The target was a topoisomerase DNA-binding C4 zinc finger domain-containing protein from Eubacteriales, possibly just one domain of it. The site for this 94-residue minibinder was made mostly of strands and loops.

Target sequence: MNEFIREGWQDCDNCGKEYLVRKVKYPITDSAHTINCPYCYAIVGKVPKGTDDYDLLTKEEMLRRQEDYNSRPECPECGKKMVIREGYSKFWGCSNFPTCNGSRKIQE

Starting binder: GIVEYVHSPGYEFGSNKLIYEFYFIYDGKLYLVIIVIDVQRAEIKIALFKDGKMLGLKVINSKKKAEAYDNMSSKKLRKIAKKFLRETLKRINQ

Computed backbone of the complex, before any changes:
């Protein structure tokens, strides 16, 4: 087992399927833990205690997230992508909230 | 009192971690409560932040509770977050 977690596309040593590894920042310090193949759940790495973590995606989930990201409107105030948030009702809120408070109605 | 503001719907880290972010307004100030649900590790973390600083953290180690939280609506989780905010502010002000 490789002690370093490599970002990008990896092949699972147990099932042979290709998955994507992305490094993410966890908002709370987490205990050391294992990360697992998203297809077969075999252990593919270990994450030390800290605020770094990893998102392991099947090809299907990566494509779904890419399509979702590409479909999102841009914030009218700062140009960054928007995310669905909920207050009284659902709306597009700026991904840079609370620094940026731009919003849009959801049109359907 | 504590006013519910906005929240982000839960998002996943891999297959087993679900994160919710709930914003509240109290005394004109913005607070953030984060709930992290990890069914695989049988763990729930609830943390309160103000201006990027953690003011409180609750950790629940229970498979049954982690599964229950994983199945809760965002509305119910928001109520839990609001209660945690209230309790934490009371404790800090003692």
């Amino acid at each position: 087992m490789n002690e370093f977690i490599r970002e990008g596309w990896q092949d699972c040593d147990n099932c042979g399927k290709e998955y994507l590894v992305r490094k993410v920042k966890y908002p709370i310090t987490d205990s050391a833990h294992t990360i697992n193949c998203p297809y077969c759940y075999a252990i593919v790495g270990k994450v030390p205690k800290g605020t770094d973590d990893y998102d392991l995606l099947t090809k299907e989930e990566m494509l779904r997230r890419q399509e979702d990201y590409n479909s999102r409107p841009e914030c009218p105030e700062c140009g960054k992508k928007m995310v669905i948030r909920e207050g009284y009702s659902k709306f597009w809120g700026c991904s840079n909230f609370p620094t940026c408070n731009g919003s849009r109605k959801i049109q359907e | 009192g504590i006013v519910e503001y906005v929240h982000s719907p839960g998002y996943e880290f891999g297959s087993n971690k679900l994160i919710y972010e709930f914003y509240f307004i109290y005394d004109g100030k913005l607070y953030l409560v984060i709930i992290v649900i990890d069914v695989q590790r049988a763990e729930i973390k609830i943390a309160l932040f103000k201006d990027g600083k953690m003011l409180g953290l609750k950790v629940i180690n229970s498979k049954k509770k982690a599964e229950a939280y994983d199945n809760m609506s965002s509305k119910k989780l928001r109520k839990i977050a609001k209660k945690f905010l209230r309790e934490t502010l009371k404790r800090i002000n003692q």

The binder lay across two target regions, one around Y26, I28, D30 and D55, the other around R85, E86, F91 and F97. All structures and effects here came from computer prediction, with no experimental confirmation.

## Round 1: positions 12, 41, 43 and 45

E12->Y/R41->L/E43->N/K45->E was predicted to fall far below the starting design, and no reliable complex emerged. Binder R41 and K45 had formed salt bridges with target D30. Removing both positive charges and putting an acid at 45 plausibly turned attraction into repulsion.

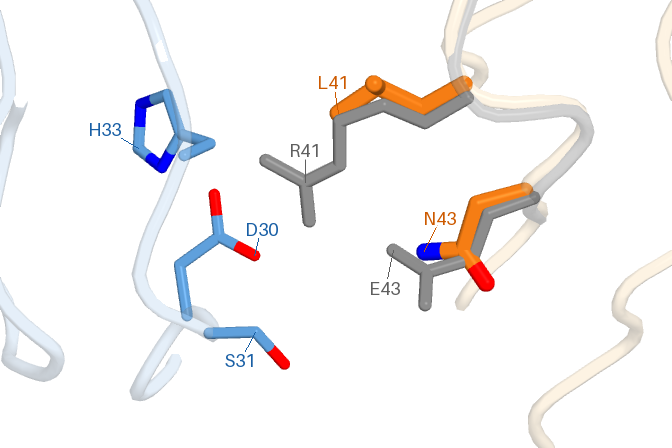
R41->L/E43->N overlaid on the starting pose near target D30, S31 and H33, with old side chains gray, new ones orange and target residues blue. Each close-up shows one of several predicted models, with close polar atoms joined by dashes; the description keeps to bonds found in a majority of the models.

## Round 2: positions 6 and 7

With V6->K/H7->N in place, predicted binding was far weaker, and the placement was uncertain. Binder V6 had rested against target E86, F91 and F97, while H7 hydrogen-bonded to the E86 backbone. Lysine may have suited that aromatic patch poorly.

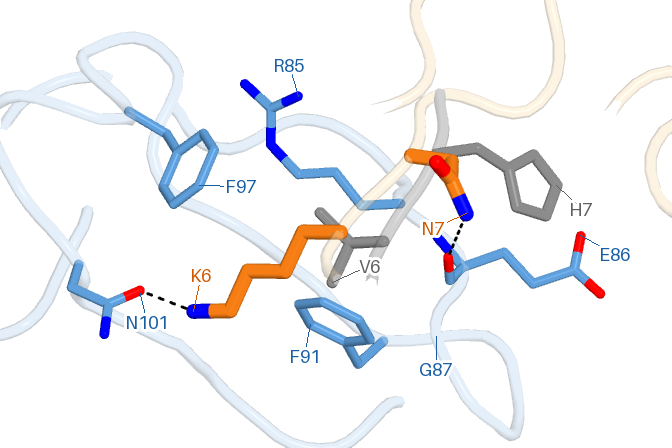
V6->K/H7->N near target R85, E86, F91 and F97.

## Round 3: positions 5 and 45

With Y5->H/K45->A, the binder was expected to bind far less tightly, and it did not dock convincingly. Y5 had leaned on target F97. K45 had touched target I28, hydrogen-bonded to the T29 backbone and paired with D30, a combination beyond alanine's short side chain.

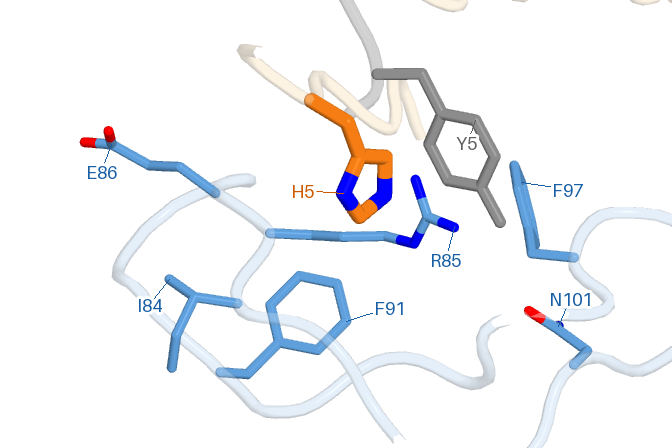
Y5->H overlaid on the starting pose near target E86, F91 and F97.

## Round 4: positions 13 and 41

F13->Q/R41->Q did far worse in prediction, leaving no trustworthy pose. The glutamines replaced a hydrophobic contact with target V24 and Y26 and a charge pair with D30. Either loss could have mattered.

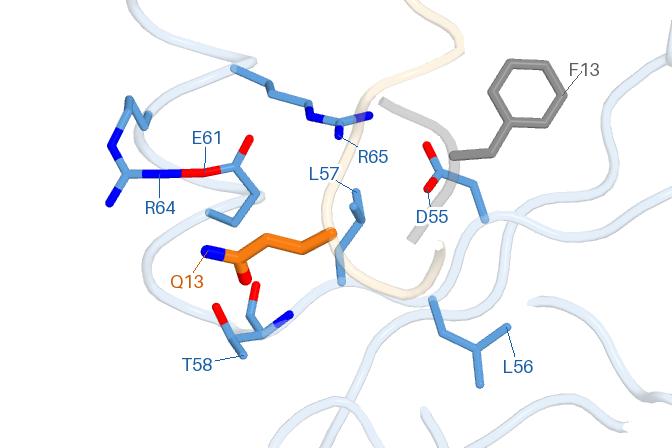
F13->Q overlaid on the starting pose near target D55, L57 and R65.

## Round 5: positions 9 and 71

With P9->V/N71->K in place, modelled binding was far stronger, and this became the working design. Binder P9 had touched target I84, whereas V9 lay against R85. Binder Y5 left target F97 to hydrogen-bond with the E86 backbone, H7 settled against R85, and V6 left the aromatic patch.

Replacing proline restores a backbone NH and may have let the first strand realign. Position 71 made no lasting contact either way, but its contribution was not tested separately.

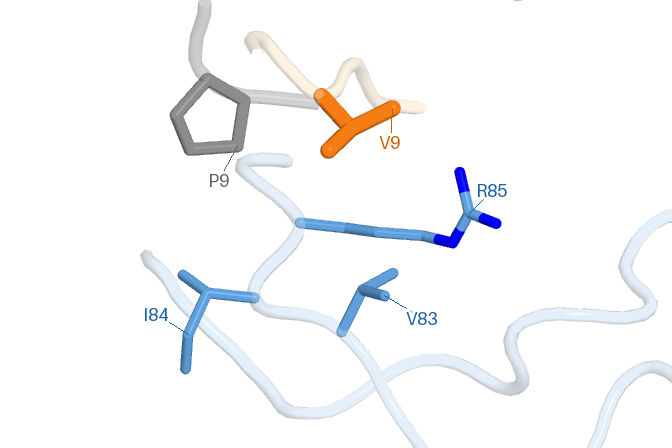
P9->V beside target V83, I84 and R85.

## Round 6: positions 13, 14, 16 and 43

With F13->L/G14->S/N16->G/E43->F, the binder was expected to bind more tightly, and all four were carried forward. S14 kept glycine's backbone hydrogen bond to target D55 and added bonds to D55 and the L56 backbone, as a small hydroxyl side chain can.

Binder L13 held target V24 but let go of K25 and Y26. F43 removed an acid near target D30 while only grazing the surface, and position 16 stayed out of contact. Serine offered the clearest explanation, though it was not isolated.

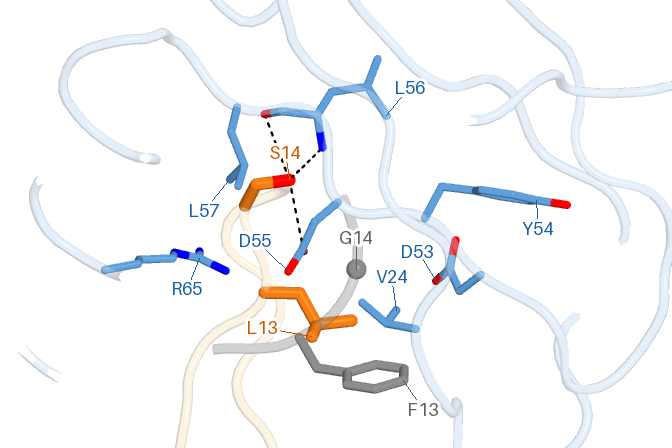
G14->S/F13->L near target V24, D55 and L56, with the old binder overlaid on the new pose.

## Round 7: positions 7 and 41

H7->N/R41->K was predicted to underperform the working design. N7 kept histidine's contacts with target R85, F91 and F97. K41 hydrogen-bonded to target H33 but lost the D30 salt bridge, suggesting that positive charge alone could not replace arginine's reach and shape.

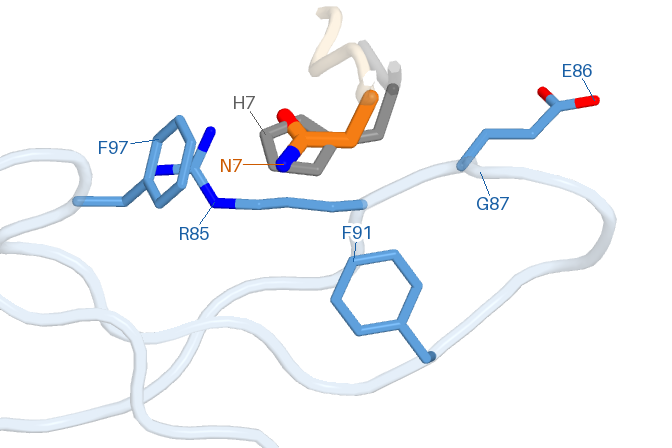
H7->N near target R85, F91 and F97.

## Round 8: positions 17 and 47

With K17->Q/A47->F in place, computed binding was far weaker. Binder K17 had lain along target Y26 and bridged to D30 and D53, while neutral Q17 held none of them. F47 only brushed target I28, and binder I34 slipped off P27 and I28, so the ring may have been too bulky.

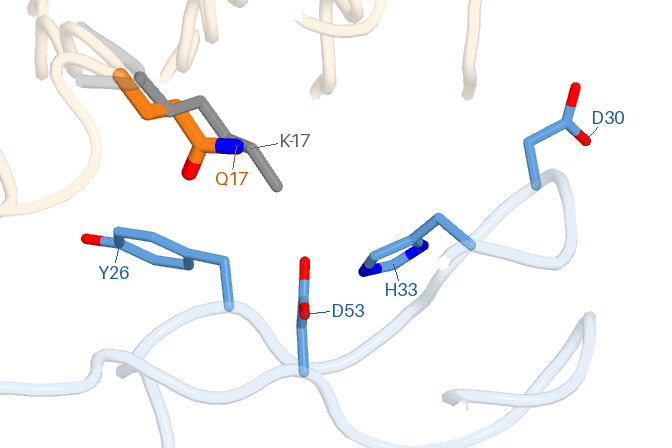
K17->Q near target Y26, D30 and D53.

## Round 9: positions 6, 17, 34 and 41

With V6->I/K17->H/I34->V/R41->Q, the binder was expected to bind less tightly. H17 kept target Y26 and hydrogen-bonded to D30, but the salt bridges from 17 and 41 were gone, a likely cost. The shorter V34 no longer reached target I28, and position 6 remained peripheral.

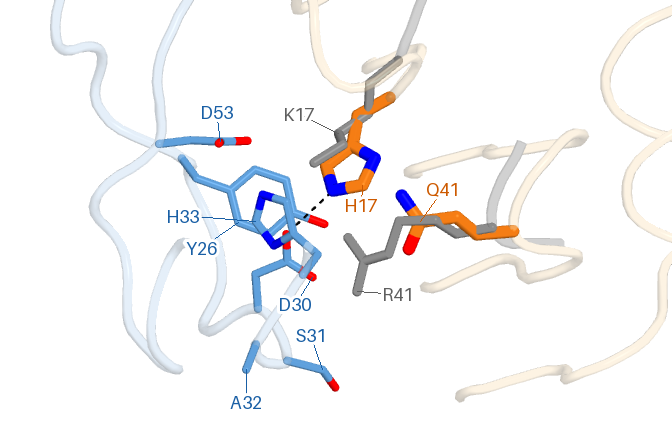
K17->H/R41->Q near target Y26, D30, H33 and D53.

## Round 10: positions 5, 14, 30 and 49

Y5->F/S14->A/L30->E/F49->M trailed the working design in prediction. F5 lost the hydrogen bond to target E86, and A14 kept only the backbone bond to D55. Charged binder E30 abandoned the nonpolar target F97 and P98, and M49 scarcely reached I28. No single loss could be blamed.

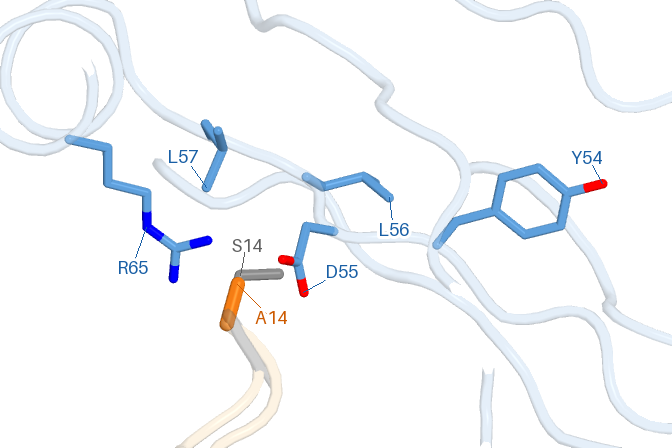
S14->A beside target D55 and L56.

## Round 11: positions 14 and 43

With S14->P/F43->L in place, predicted binding was weaker. P14 touched target D55, L57 and R65 but, lacking both a backbone NH and a hydroxyl, made none of serine's hydrogen bonds. Binder L13 also left target V24, and L43 lost an already marginal contact.

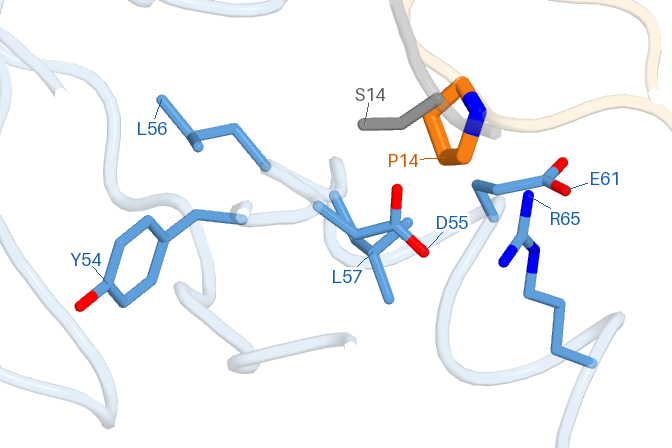
S14->P near target D55, L57 and R65.

## Round 12: positions 14 and 41

With S14->M/R41->W, the binder was expected to bind far less tightly. M14 stretched across target D55, L57, E61 and R65 without hydrogen bonding, and W41 gave up D30 and H33 to skim T34. Hydrophobic bulk apparently could not replace these polar interactions.

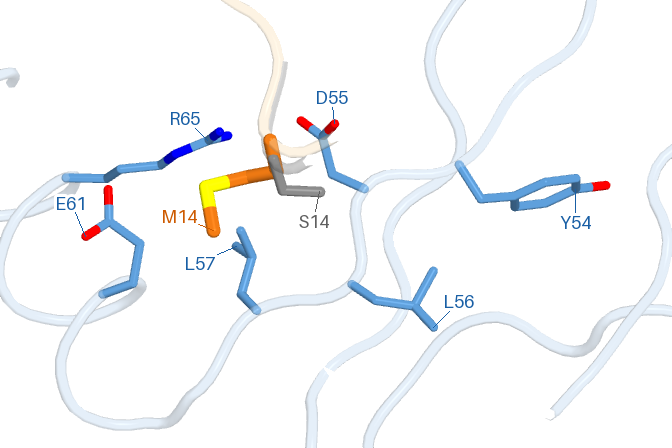
S14->M near target D55, L57, E61 and R65.

## Round 13: positions 34, 41, 54 and 74

I34->T/R41->K/M54->S/S74->K was modelled as binding less well than the working design. K41 again missed target D30, and small S54 lost methionine's contact with I28, although T34 kept P27 and I28. K74 turned a hydrogen bond with target E86 into a salt bridge, which seemingly did not compensate.

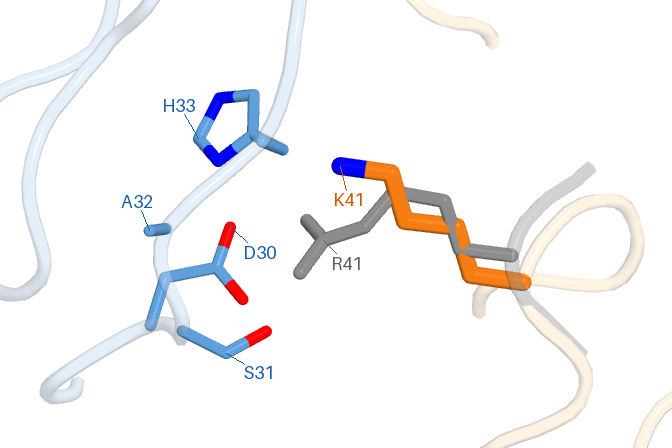
R41->K near target D30 and H33.

## Round 14: positions 7 and 14

With H7->L/S14->N in place, computed binding was far weaker. L7 kept target R85 and F97 but lost F91. N14 retained the backbone bond to target D55 but traded serine's other hydrogen bonds for one to the N36 backbone. The longer amide may have fitted poorly, though these shifts hardly explained so large a drop.

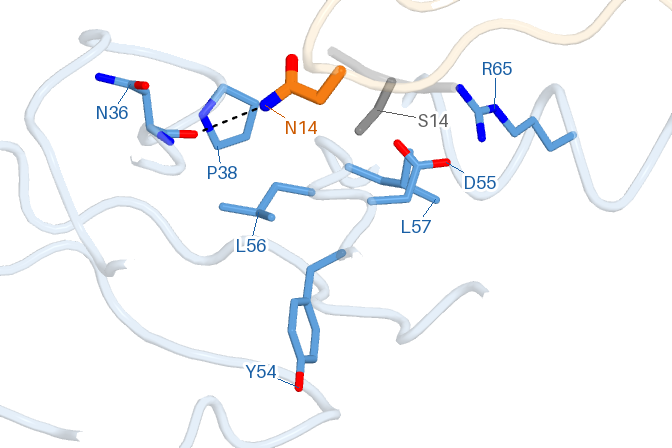
S14->N near target N36, D55 and L56.

## Round 15: positions 7 and 43

With H7->N/F43->E, the binder was expected to bind about as tightly, and the working design was kept. N7 stayed on target F91 and F97 while leaving R85, and E43 put an acid back near D30. Unless the effects cancelled, both were tolerated, pointing to R41->K as the cost in round 7 and away from F43 as the gain in round 6.

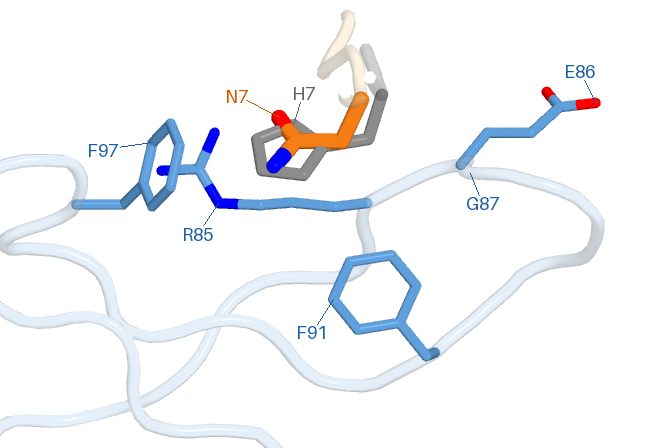
H7->N beside target R85, F91 and F97.

## Round 16: positions 8 and 13

S8->D/L13->F was predicted to underperform the working design. D8 preserved the backbone pairing with target E86, though it placed an acid near that glutamate. F13 spread from target V24 onto D53, Y54 and D55, and binder Y11 gained hydrogen bonds. However, binder S14, V36 and K45 lost packing against target D55, Y26 and I28 respectively, perhaps because the larger ring shifted the fit.

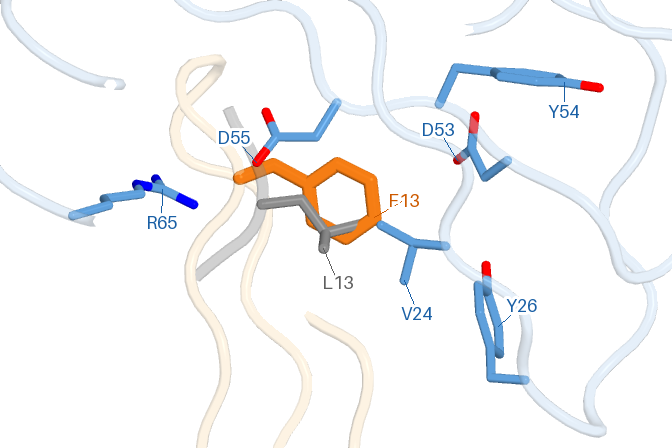
L13->F near target V24, D53, Y54 and D55.

## Round 17: positions 7 and 41

With H7->Q/R41->H in place, modelled binding was weaker. Q7 hydrogen-bonded to target R85 and stayed on F91 and F97, whereas H41 held neither D30 nor H33. Losing arginine again seemed the likelier cause.

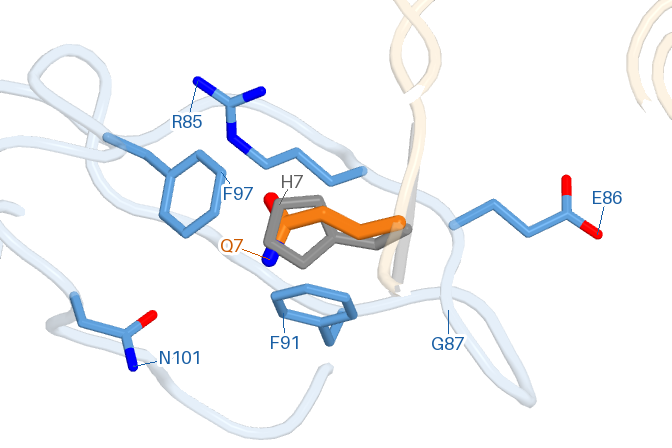
H7->Q near target R85, F91 and F97.

## What the predictions favored

The best design came from round 6 and carried P9->V/F13->L/G14->S/N16->G/E43->F/N71->K. It had a confidently modelled interface and was predicted to bind far better than the start.

Final binder: GIVEYVHSVGYELSSGKLIYEFYFIYDGKLYLVIIVIDVQRAFIKIALFKDGKMLGLKVINSKKKAEAYDKMSSKKLRKIAKKFLRETLKRINQ

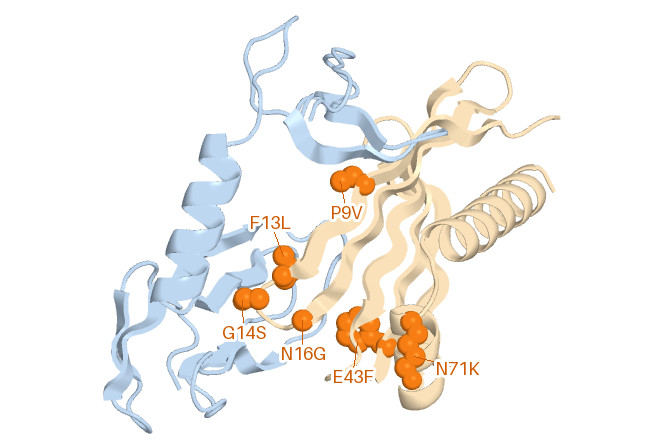
The final complex, with the target pale blue, the binder pale orange and side chains differing from the start as orange spheres.

Since substitutions always came in groups, preferences at single positions remained inferences. The predictions favored positive binder residues around target D30 and D53: lysine at 17 and 45, and arginine at 41. Every variant replacing one of these fared worse, even with lysine at 41.

They favored serine at binder 14 for hydrogen bonds to target D55 and L56, with leucine beside it on V24. Target Y26, P27 and I28 were covered by hydrophobic binder I19, I34, V36, A47, F49 and M54. In the other region, the preferred arrangement had valine at binder 9, Y5 and S8 bonded to the target E86 backbone, and H7, Y23 and L30 against F97. Binder 7 appeared to tolerate asparagine, and 43 seemed to matter little.

The changes to avoid, by these predictions, were removing the positive charges near target D30, putting proline or larger side chains at binder 14, adding bulk at 47, and making the hydrophobic contacts at 30 and 54 polar.